# Designing a minibinder for an AAA family ATPase

The target is an AAA family ATPase from Stappiaceae.

Target sequence: MLIIFSGLPGSGKTTIARALAREIRAVYLRIDTIEDILSDSPWVDVGEDMGPIGYNVAIAVALDNLAAGNLVITDSVNPIALSRQCYHQAARDADSRWLDVHITCSDTTEHRRRVEERRRTSPGKRLPNWARVQAREFHPWQVTPSCPFIELDTAALTQDACVAAILERLEALIPDDKIVQAND

Starting binder sequence: MSAVERAIAEVARKHGLDPDPEVIVREVTPDYVFLMLQFRALDGSLDRHQLGIDKTPKGVPAMYRRVRR

Co-folded model of the target and the binder:
Amino acid sequence: MLIIFSGLPGSGKTTIARALAREIRAVYLRIDTIEDILSDSPWVDVGEDMGPIGYNVAIAVALDNLAAGNLVITDSVNPIALSRQCYHQAARDADSRWLDVHITCSDTTEHRRRVEERRRTSPGKRLPNWARVQAREFHPWQVTPSCPFIELDTAALTQDACVAAILERLEALIPDDKIVQAND
Amino acid sequence: MSAVERAIAEVARKHGLDPDPEVIVREVTPDYVFLMLQFRALDGSLDRHQLGIDKTPKGVPAMYRRVRR
Repeated sequence: MLIIFSGLPGSGKTTIARALAREIRAVYLRIDTIEDILSDSPWVDVGEDMGPIGYNVAIAVALDNLAAGNLVITDSVNPIALSRQCYHQAARDADSRWLDVHITCSDTTEHRRRVEERRRTSPGKRLPNWARVQAREFHPWQVTPSCPFIELDTAALTQDACVAAILERLEALIPDDKIVQAND
Repeated sequence: MSAVERAIAEVARKHGLDPDPEVIVREVTPDYVFLMLQFRALDGSLDRHQLGIDKTPKGVPAMYRRVRR
């Protein structure tokens, strides 16, 4: 199972993804971690565009883990239709199912506060300011019956409520004959 | 030369492949082009590459993965 998180910076996405990873003991892949290490390398010029390499690395590692039978969580903004398609194709190539988890924060004041607080408390990290978050290209999600999808608003839901909702959705995606309990 | 043609040529050049692959899967949307390319290697085996091209003006040319044979 590939669990694909998406959402703007400051939406609460990473907090929920990490909490879920702990709960289900999933392999957790954060694209920013990969990109930060690459960009921090002394062999990379300041401001050099790394392109999609962080996504490509994460997808390759995800495929190895899916082939090993592991649950995998990918944590990225996932803003464009191409990156979303690439995650879905990776799951298909691994004969794996997926769930798209879209995290939003509909309270603009709270969203701005989270973005600004993160920058203030995390010096030296590449965190966008509010203007960059607002200007971020982010394609609308296309909801289809063949693409399992859940949207969760952290303005309305707690972290624990979000994790519980995702777990319930995951249980609905697993066939009963693969649940190893005699009383099901 | 289109971004798609440039990307196919770069894949072929990097891997020493014939630059005339069979296109197995093609998905074209307003936002991207997504391809599965199949090259025939010199030993007769099939060499498959997934290639995605973002169509936005700031788009990175390719999300790319070599599929294991």

Every complex here is a computed model, and every binding outcome is a prediction rather than a measurement.

## The binder's beta sheet

Problem: What happens when the binder takes F34M in strand 2, with Y64L and R65K in strand 4?

Solution: Predicted affinity is lower than for the parent, meaning the best design so far, here the starting sequence. Two aromatic rings are removed, but neither design docks reliably, so contacts cannot explain the result.

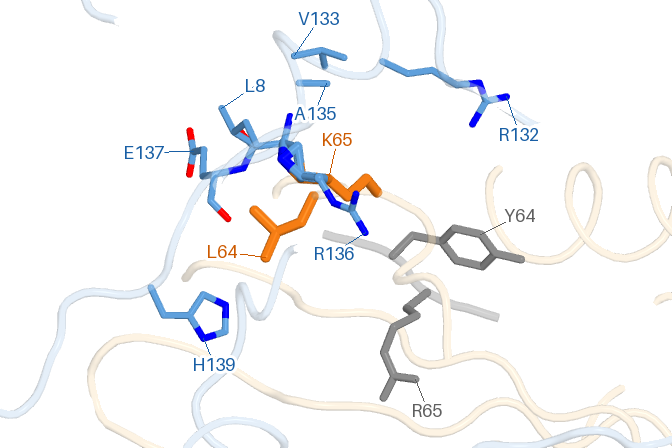
Binder substitutions R65K and Y64L are superimposed near target R132, R136, E137 and H139, with old side chains gray, new ones orange and target residues blue. The close-ups each come from a single predicted structure, whose polar contacts are dashed; the text follows the consensus of the predictions, so the two can differ.

Problem: How does a larger ring in binder strand 2, Y32W, fare?

Solution: The mutant is predicted to bind more weakly. Its placement is as uncertain as the parent's, leaving the cause open.

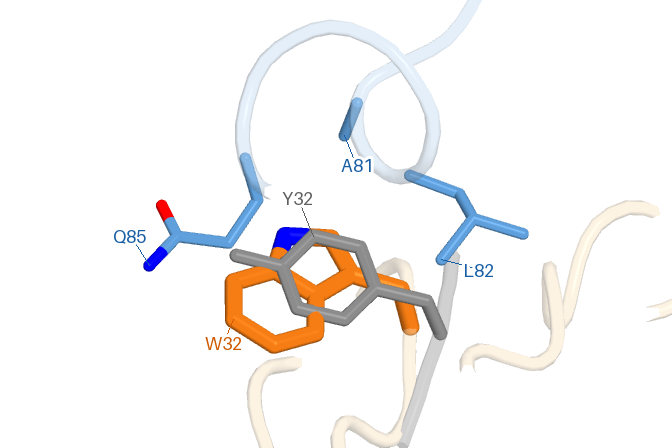
Binder Y32W is shown with target A81, L82 and Q85.

Problem: What about G52F and T56L in binder strand 3, together with M63Y in strand 4?

Solution: This set is predicted to be damaging. All three add bulk, but there is still no dependable binding geometry to interpret. The starting sequence remains the parent.

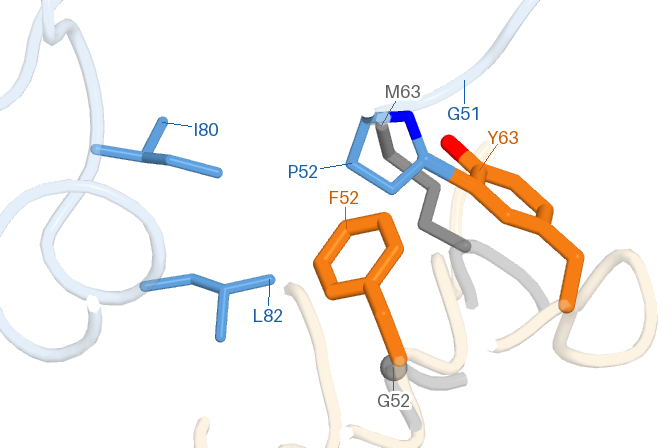
An overlay shows binder M63Y and G52F near target G51, P52, I80 and L82.

Problem: What follows from Q38R, D54E and P61W, in binder strands 2, 3 and 4 respectively?

Solution: Predicted affinity is higher, and all three carry forward. The binder now settles into a defined position. Its E54 lies against target I80 and L82 and hydrogen bonds to the L82 backbone, while its W61 also rests on I80. Binder R38 makes no consistent contact. Glutamate's extra reach and tryptophan's broad nonpolar face plausibly suit this hydrophobic patch, and removing proline may help the strand, but no substitution can be credited alone.

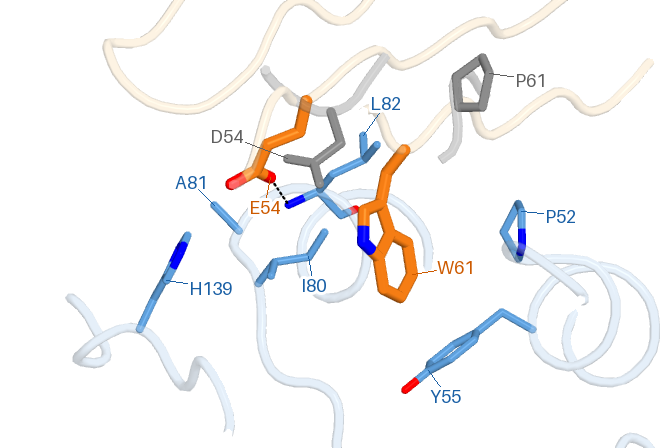
Binder D54E and P61W appear among target P52, Y55, I80 and L82.

Problem: How does this parent respond to F34W in strand 2, plus A62L and R65H in strand 4?

Solution: Weaker binding is predicted, and the docking becomes uncertain again. In the parent, F34 meets target Q85 and Q89, and A62 grazes target P52. Binder R65 lies along target I59 and L63 and forms a salt bridge with D93. A shorter, mostly neutral histidine would struggle to do both jobs, though the two enlarged side chains may also be responsible.

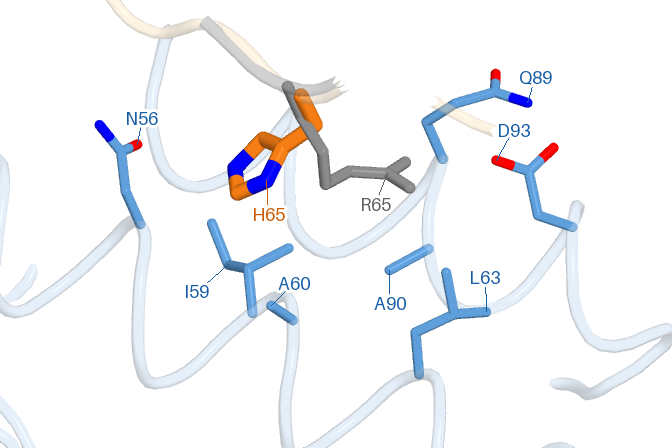
Binder R65H is shown with target I59, L63, Q89 and D93.

## The hairpin of strands 3 and 4

Problem: Does K58R, in the binder loop joining these strands, make a difference?

Solution: It is predicted to be tolerated, with about the same affinity, and the parent keeps lysine. K58 has no lasting partner, whereas R58 leans on target R136 and hydrogen bonds to the backbone of target A135. Binder T56 also gains contact with target I80. Additional contacts do not necessarily improve a prediction.

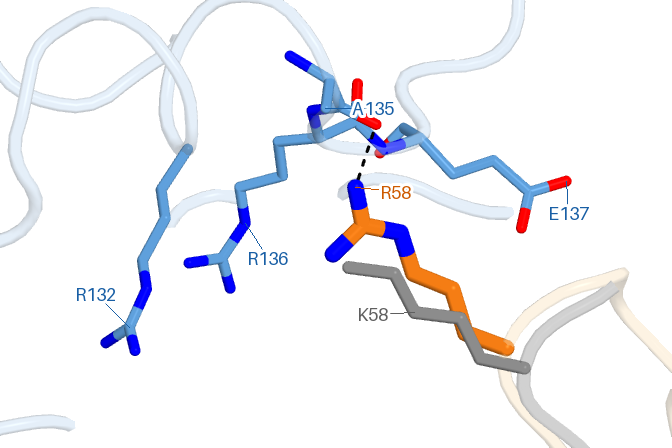
Binder K58R appears beside target R132, A135, R136 and E137.

Problem: What does G52Y do in binder strand 3?

Solution: Predicted affinity is far lower. The parent's glycine only brushes target L82, and with tyrosine the binder has no reliable placement. A likely reading is that the absence of a side chain leaves room for the target helix to approach, and a ring fills that room.

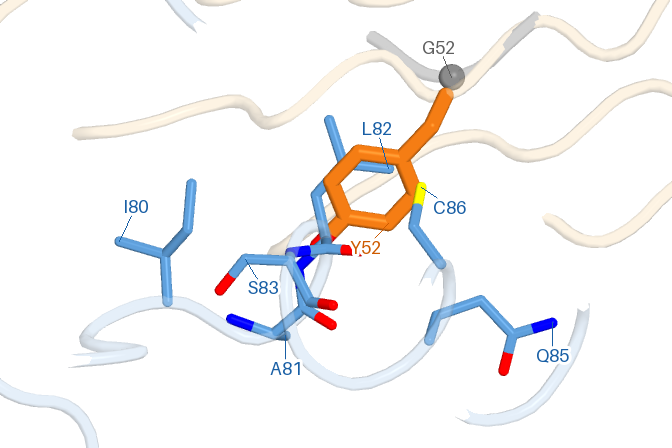
An overlay shows binder G52Y near target L82, Q85 and C86.

Problem: And M63P, in binder strand 4?

Solution: This substitution is predicted to be severely damaging. The parent's M63 nestles among target P52, Y55, L82, S83 and C86, spanning two helices with one flexible, nonpolar side chain. The mutant cannot be positioned with confidence. Proline lacks both that reach and a backbone NH, so it probably empties the pocket and disturbs the strand.

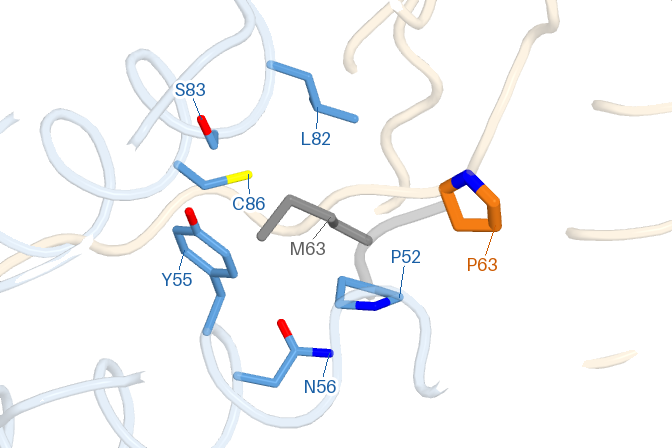
Binder M63P is superimposed among target P52, Y55, L82, S83 and C86.

Problem: What comes of combining G52V in binder strand 3, P57Y in the loop and W61L in strand 4?

Solution: The mutant is predicted to bind much more weakly and loses its defined orientation. In the parent, G52 and P57 lightly touch target L82 and E137 respectively, and W61 covers target I80. Valine may crowd position 52, as tyrosine seems to, and leucine offers less surface than tryptophan, but the three effects cannot be separated.

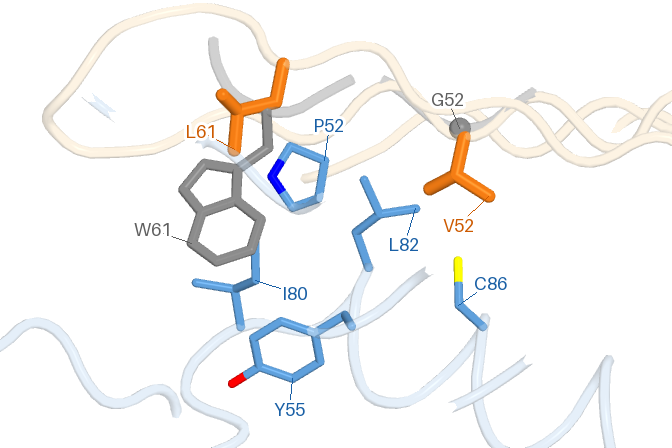
An overlay shows binder W61L and G52V near target P52, Y55, I80 and L82.

## Along the target helix bearing Q85 and D93

Problem: What is the effect of E27N in binder strand 1?

Solution: Predicted affinity is lower. The parent's E27 hydrogen bonds to target Q85, while the mutant has no trustworthy binding geometry. Asparagine can also form hydrogen bonds, but it is uncharged and may be too short for this one.

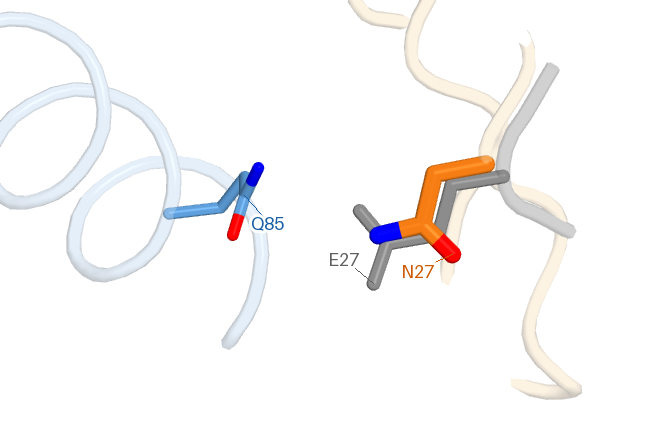
Binder E27N is shown with target Q85.

Problem: How does the binder fare with V25N in strand 1, Q50R in strand 3 and R65W in strand 4?

Solution: It is predicted to bind far more tightly and becomes the parent. Binder position 50 exchanges a hydrogen bond with target D93 for a salt bridge, and now lies against target Q89. Binder position 65 gives up its own salt bridge but hydrogen bonds to D93, keeps target I59 and L63, and spreads onto C86, Q89 and A90. Position 25 has no regular target contact before or after.

Elsewhere, binder F34 gains target C86, binder T56 reaches target I80, and the backbone of binder A62 hydrogen bonds to target N56. The pattern suggests a division of labor, with R50 pairing the charge and W65 filling a largely nonpolar groove, although neither is tested alone.

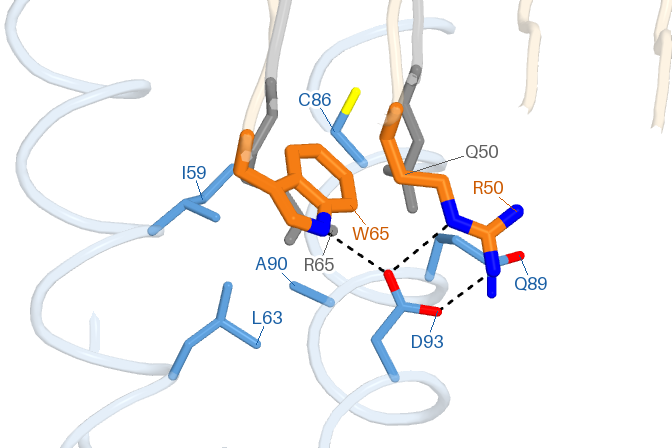
Binder R65W and Q50R appear with target I59, L63, C86, Q89, A90 and D93.

## The hairpin and the fold around it

Problem: Does trimming one carbon from binder strand 3, with I53V, matter?

Solution: The substitution is predicted to be advantageous and is carried forward. Both side chains merely skim target L82, so direct contact does not explain the gain. Binder R50, P57 and K58 gain packing against target D93, E137 and D49 respectively, while binder T56, W61 and Y64 lose it against target I80, P79 and N56. Valine may let the hairpin sit a little differently.

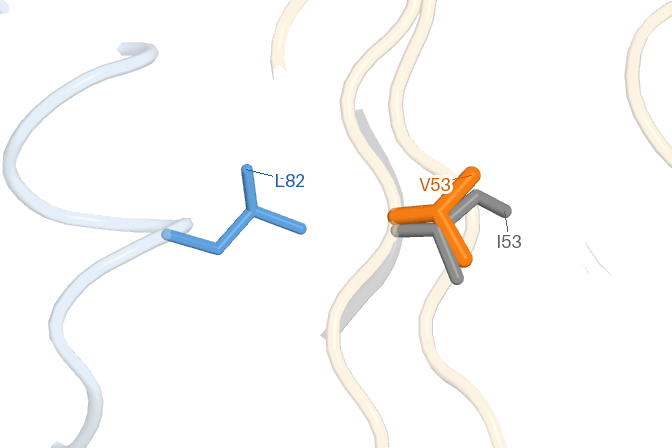
Binder I53V is shown beside target L82.

Problem: What if the binder's hairpin takes V53I, P57A and W61H together?

Solution: Predicted affinity is much lower. The parent's W61 spans target G51, P52, Y55 and I80; histidine keeps only I80 and adds a hydrogen bond to target E137. Binder A57 scarcely reaches E137, where proline rests, and I53 still skims target L82.

Binder Y32, E54 and T56 gain hydrogen bonds, but binder A62 loses its bond to target N56, and binder K58 and W65 part from target D49 and L63 respectively. New polar contacts apparently fail to replace the lost packing. Restoring isoleucine undoes a favorable step, so histidine cannot take all the blame.

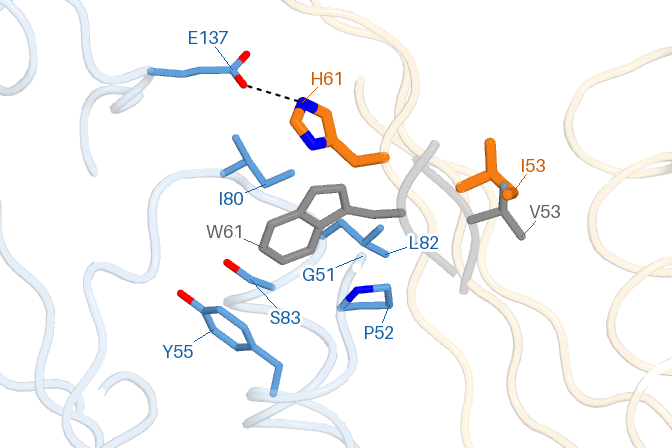
Binder W61H and V53I appear among target G51, P52, Y55, I80, L82 and E137.

Problem: What results from R50S in binder strand 3, K58R in the loop and V60I in strand 4?

Solution: The combination is predicted to be highly damaging, with no convincing docked arrangement. In the parent, R50 engages target Q89 and D93, K58 touches target D49, and V60 has no stable partner. Serine cannot form the salt bridge, and K58R is tolerated in an earlier parent, which makes R50S the leading suspect, though an unproven one.

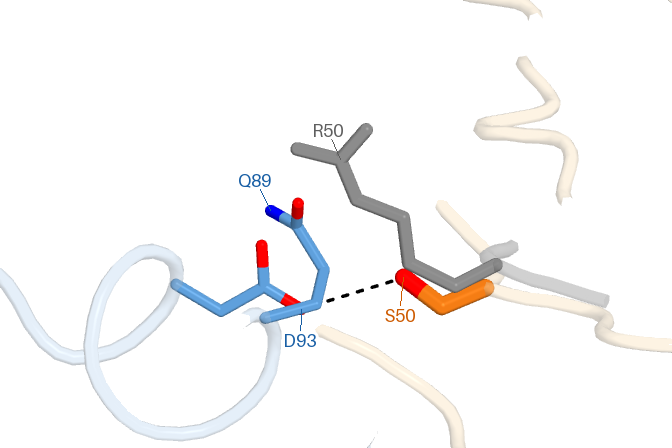
Binder R50S is shown with target Q89 and D93.

Problem: What does A7I do in the binder's first helix?

Solution: The mutant is predicted to bind more weakly. Neither residue keeps contact with the target, yet binder K58 loses target D49. The contacts offer little explanation; perhaps the larger side chain disturbs the binder's own packing.

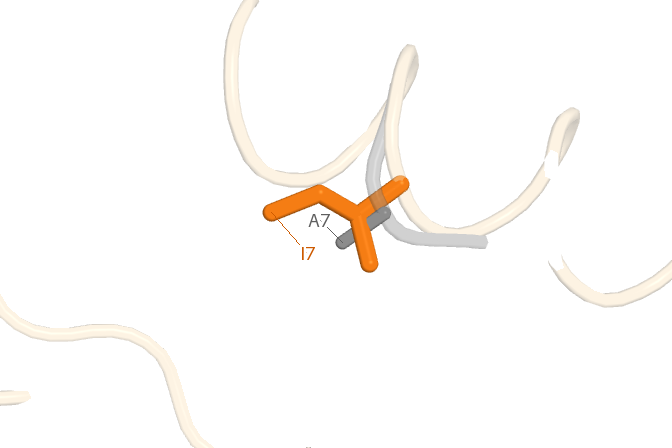
Binder A7I is shown with no target residue close enough to draw.

Problem: How do E27L in binder strand 1 and the loop substitutions K58P and V67F fare together?

Solution: Much weaker binding is predicted, and the binder's placement becomes doubtful. The parent's E27 and V67 only graze target Q85 and D93 respectively, while its K58 meets target D49. Nonpolar replacements may suit these polar neighbors poorly, and proline may reshape the loop, but their shares are unknown.

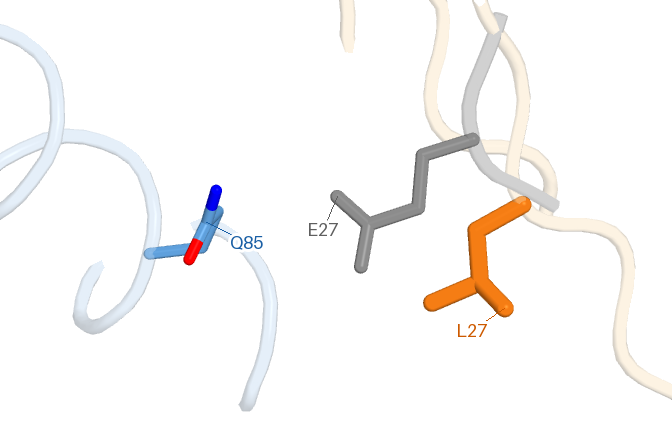
An overlay shows binder E27L near target Q85.

Problem: What does V53S do in binder strand 3?

Solution: Predicted affinity is far lower, although serine, like valine, just brushes target L82. Binder T56 gains contacts with target I80 and E137, including a hydrogen bond to the latter, while binder P57, K58 and W61 lose target E137, D49 and G51 respectively. This position may shape the hairpin through a compact nonpolar side chain, with isoleucine somewhat large and serine too small or polar.

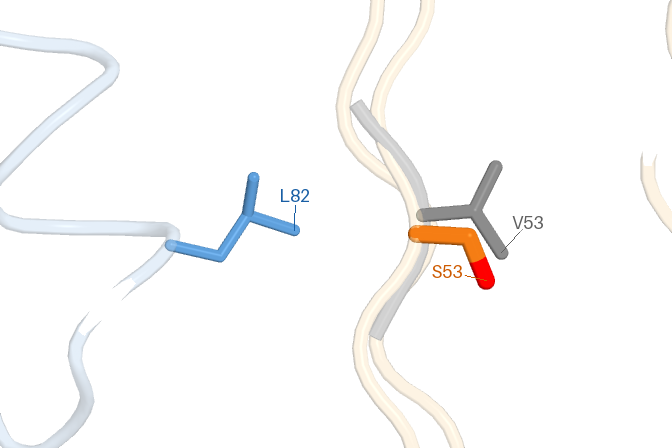
Binder V53S is shown beside target L82.

## The whole interface

The best design carries V25N, Q38R, Q50R, I53V, D54E, P61W and R65W. Its predicted affinity is far higher than that of the starting binder, and its interface is modelled with confidence.

Final binder sequence: MSAVERAIAEVARKHGLDPDPEVINREVTPDYVFLMLRFRALDGSLDRHRLGVEKTPKGVWAMYWRVRR

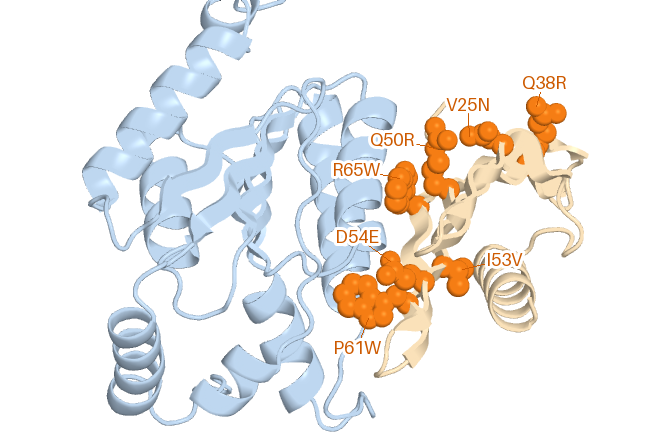
The final complex shows the target in pale blue and the binder in pale orange, with side chains that differ from the start as orange spheres.

The predictions favor a binder whose strand 4 lays large nonpolar side chains across the target: W61 over target P52, Y55 and I80, M63 among target Y55, L82 and C86, and W65 against target I59, L63 and A90. The backbones of binder A62 and Y64 hydrogen bond to target N56, while the rings of binder Y32 and F34 cover the target helix from A81 to Q89.

Around this core, the models favor long polar side chains: a positive R50 for target D93, E54 for the backbone of target L82, and E27 near target Q85. They also prefer glycine at binder position 52 and valine at 53. They argue against bulk at 52 or 7, proline at 63 and serine at 53, and, less certainly because other substitutions come along, against smaller side chains at 50, 61 and 65.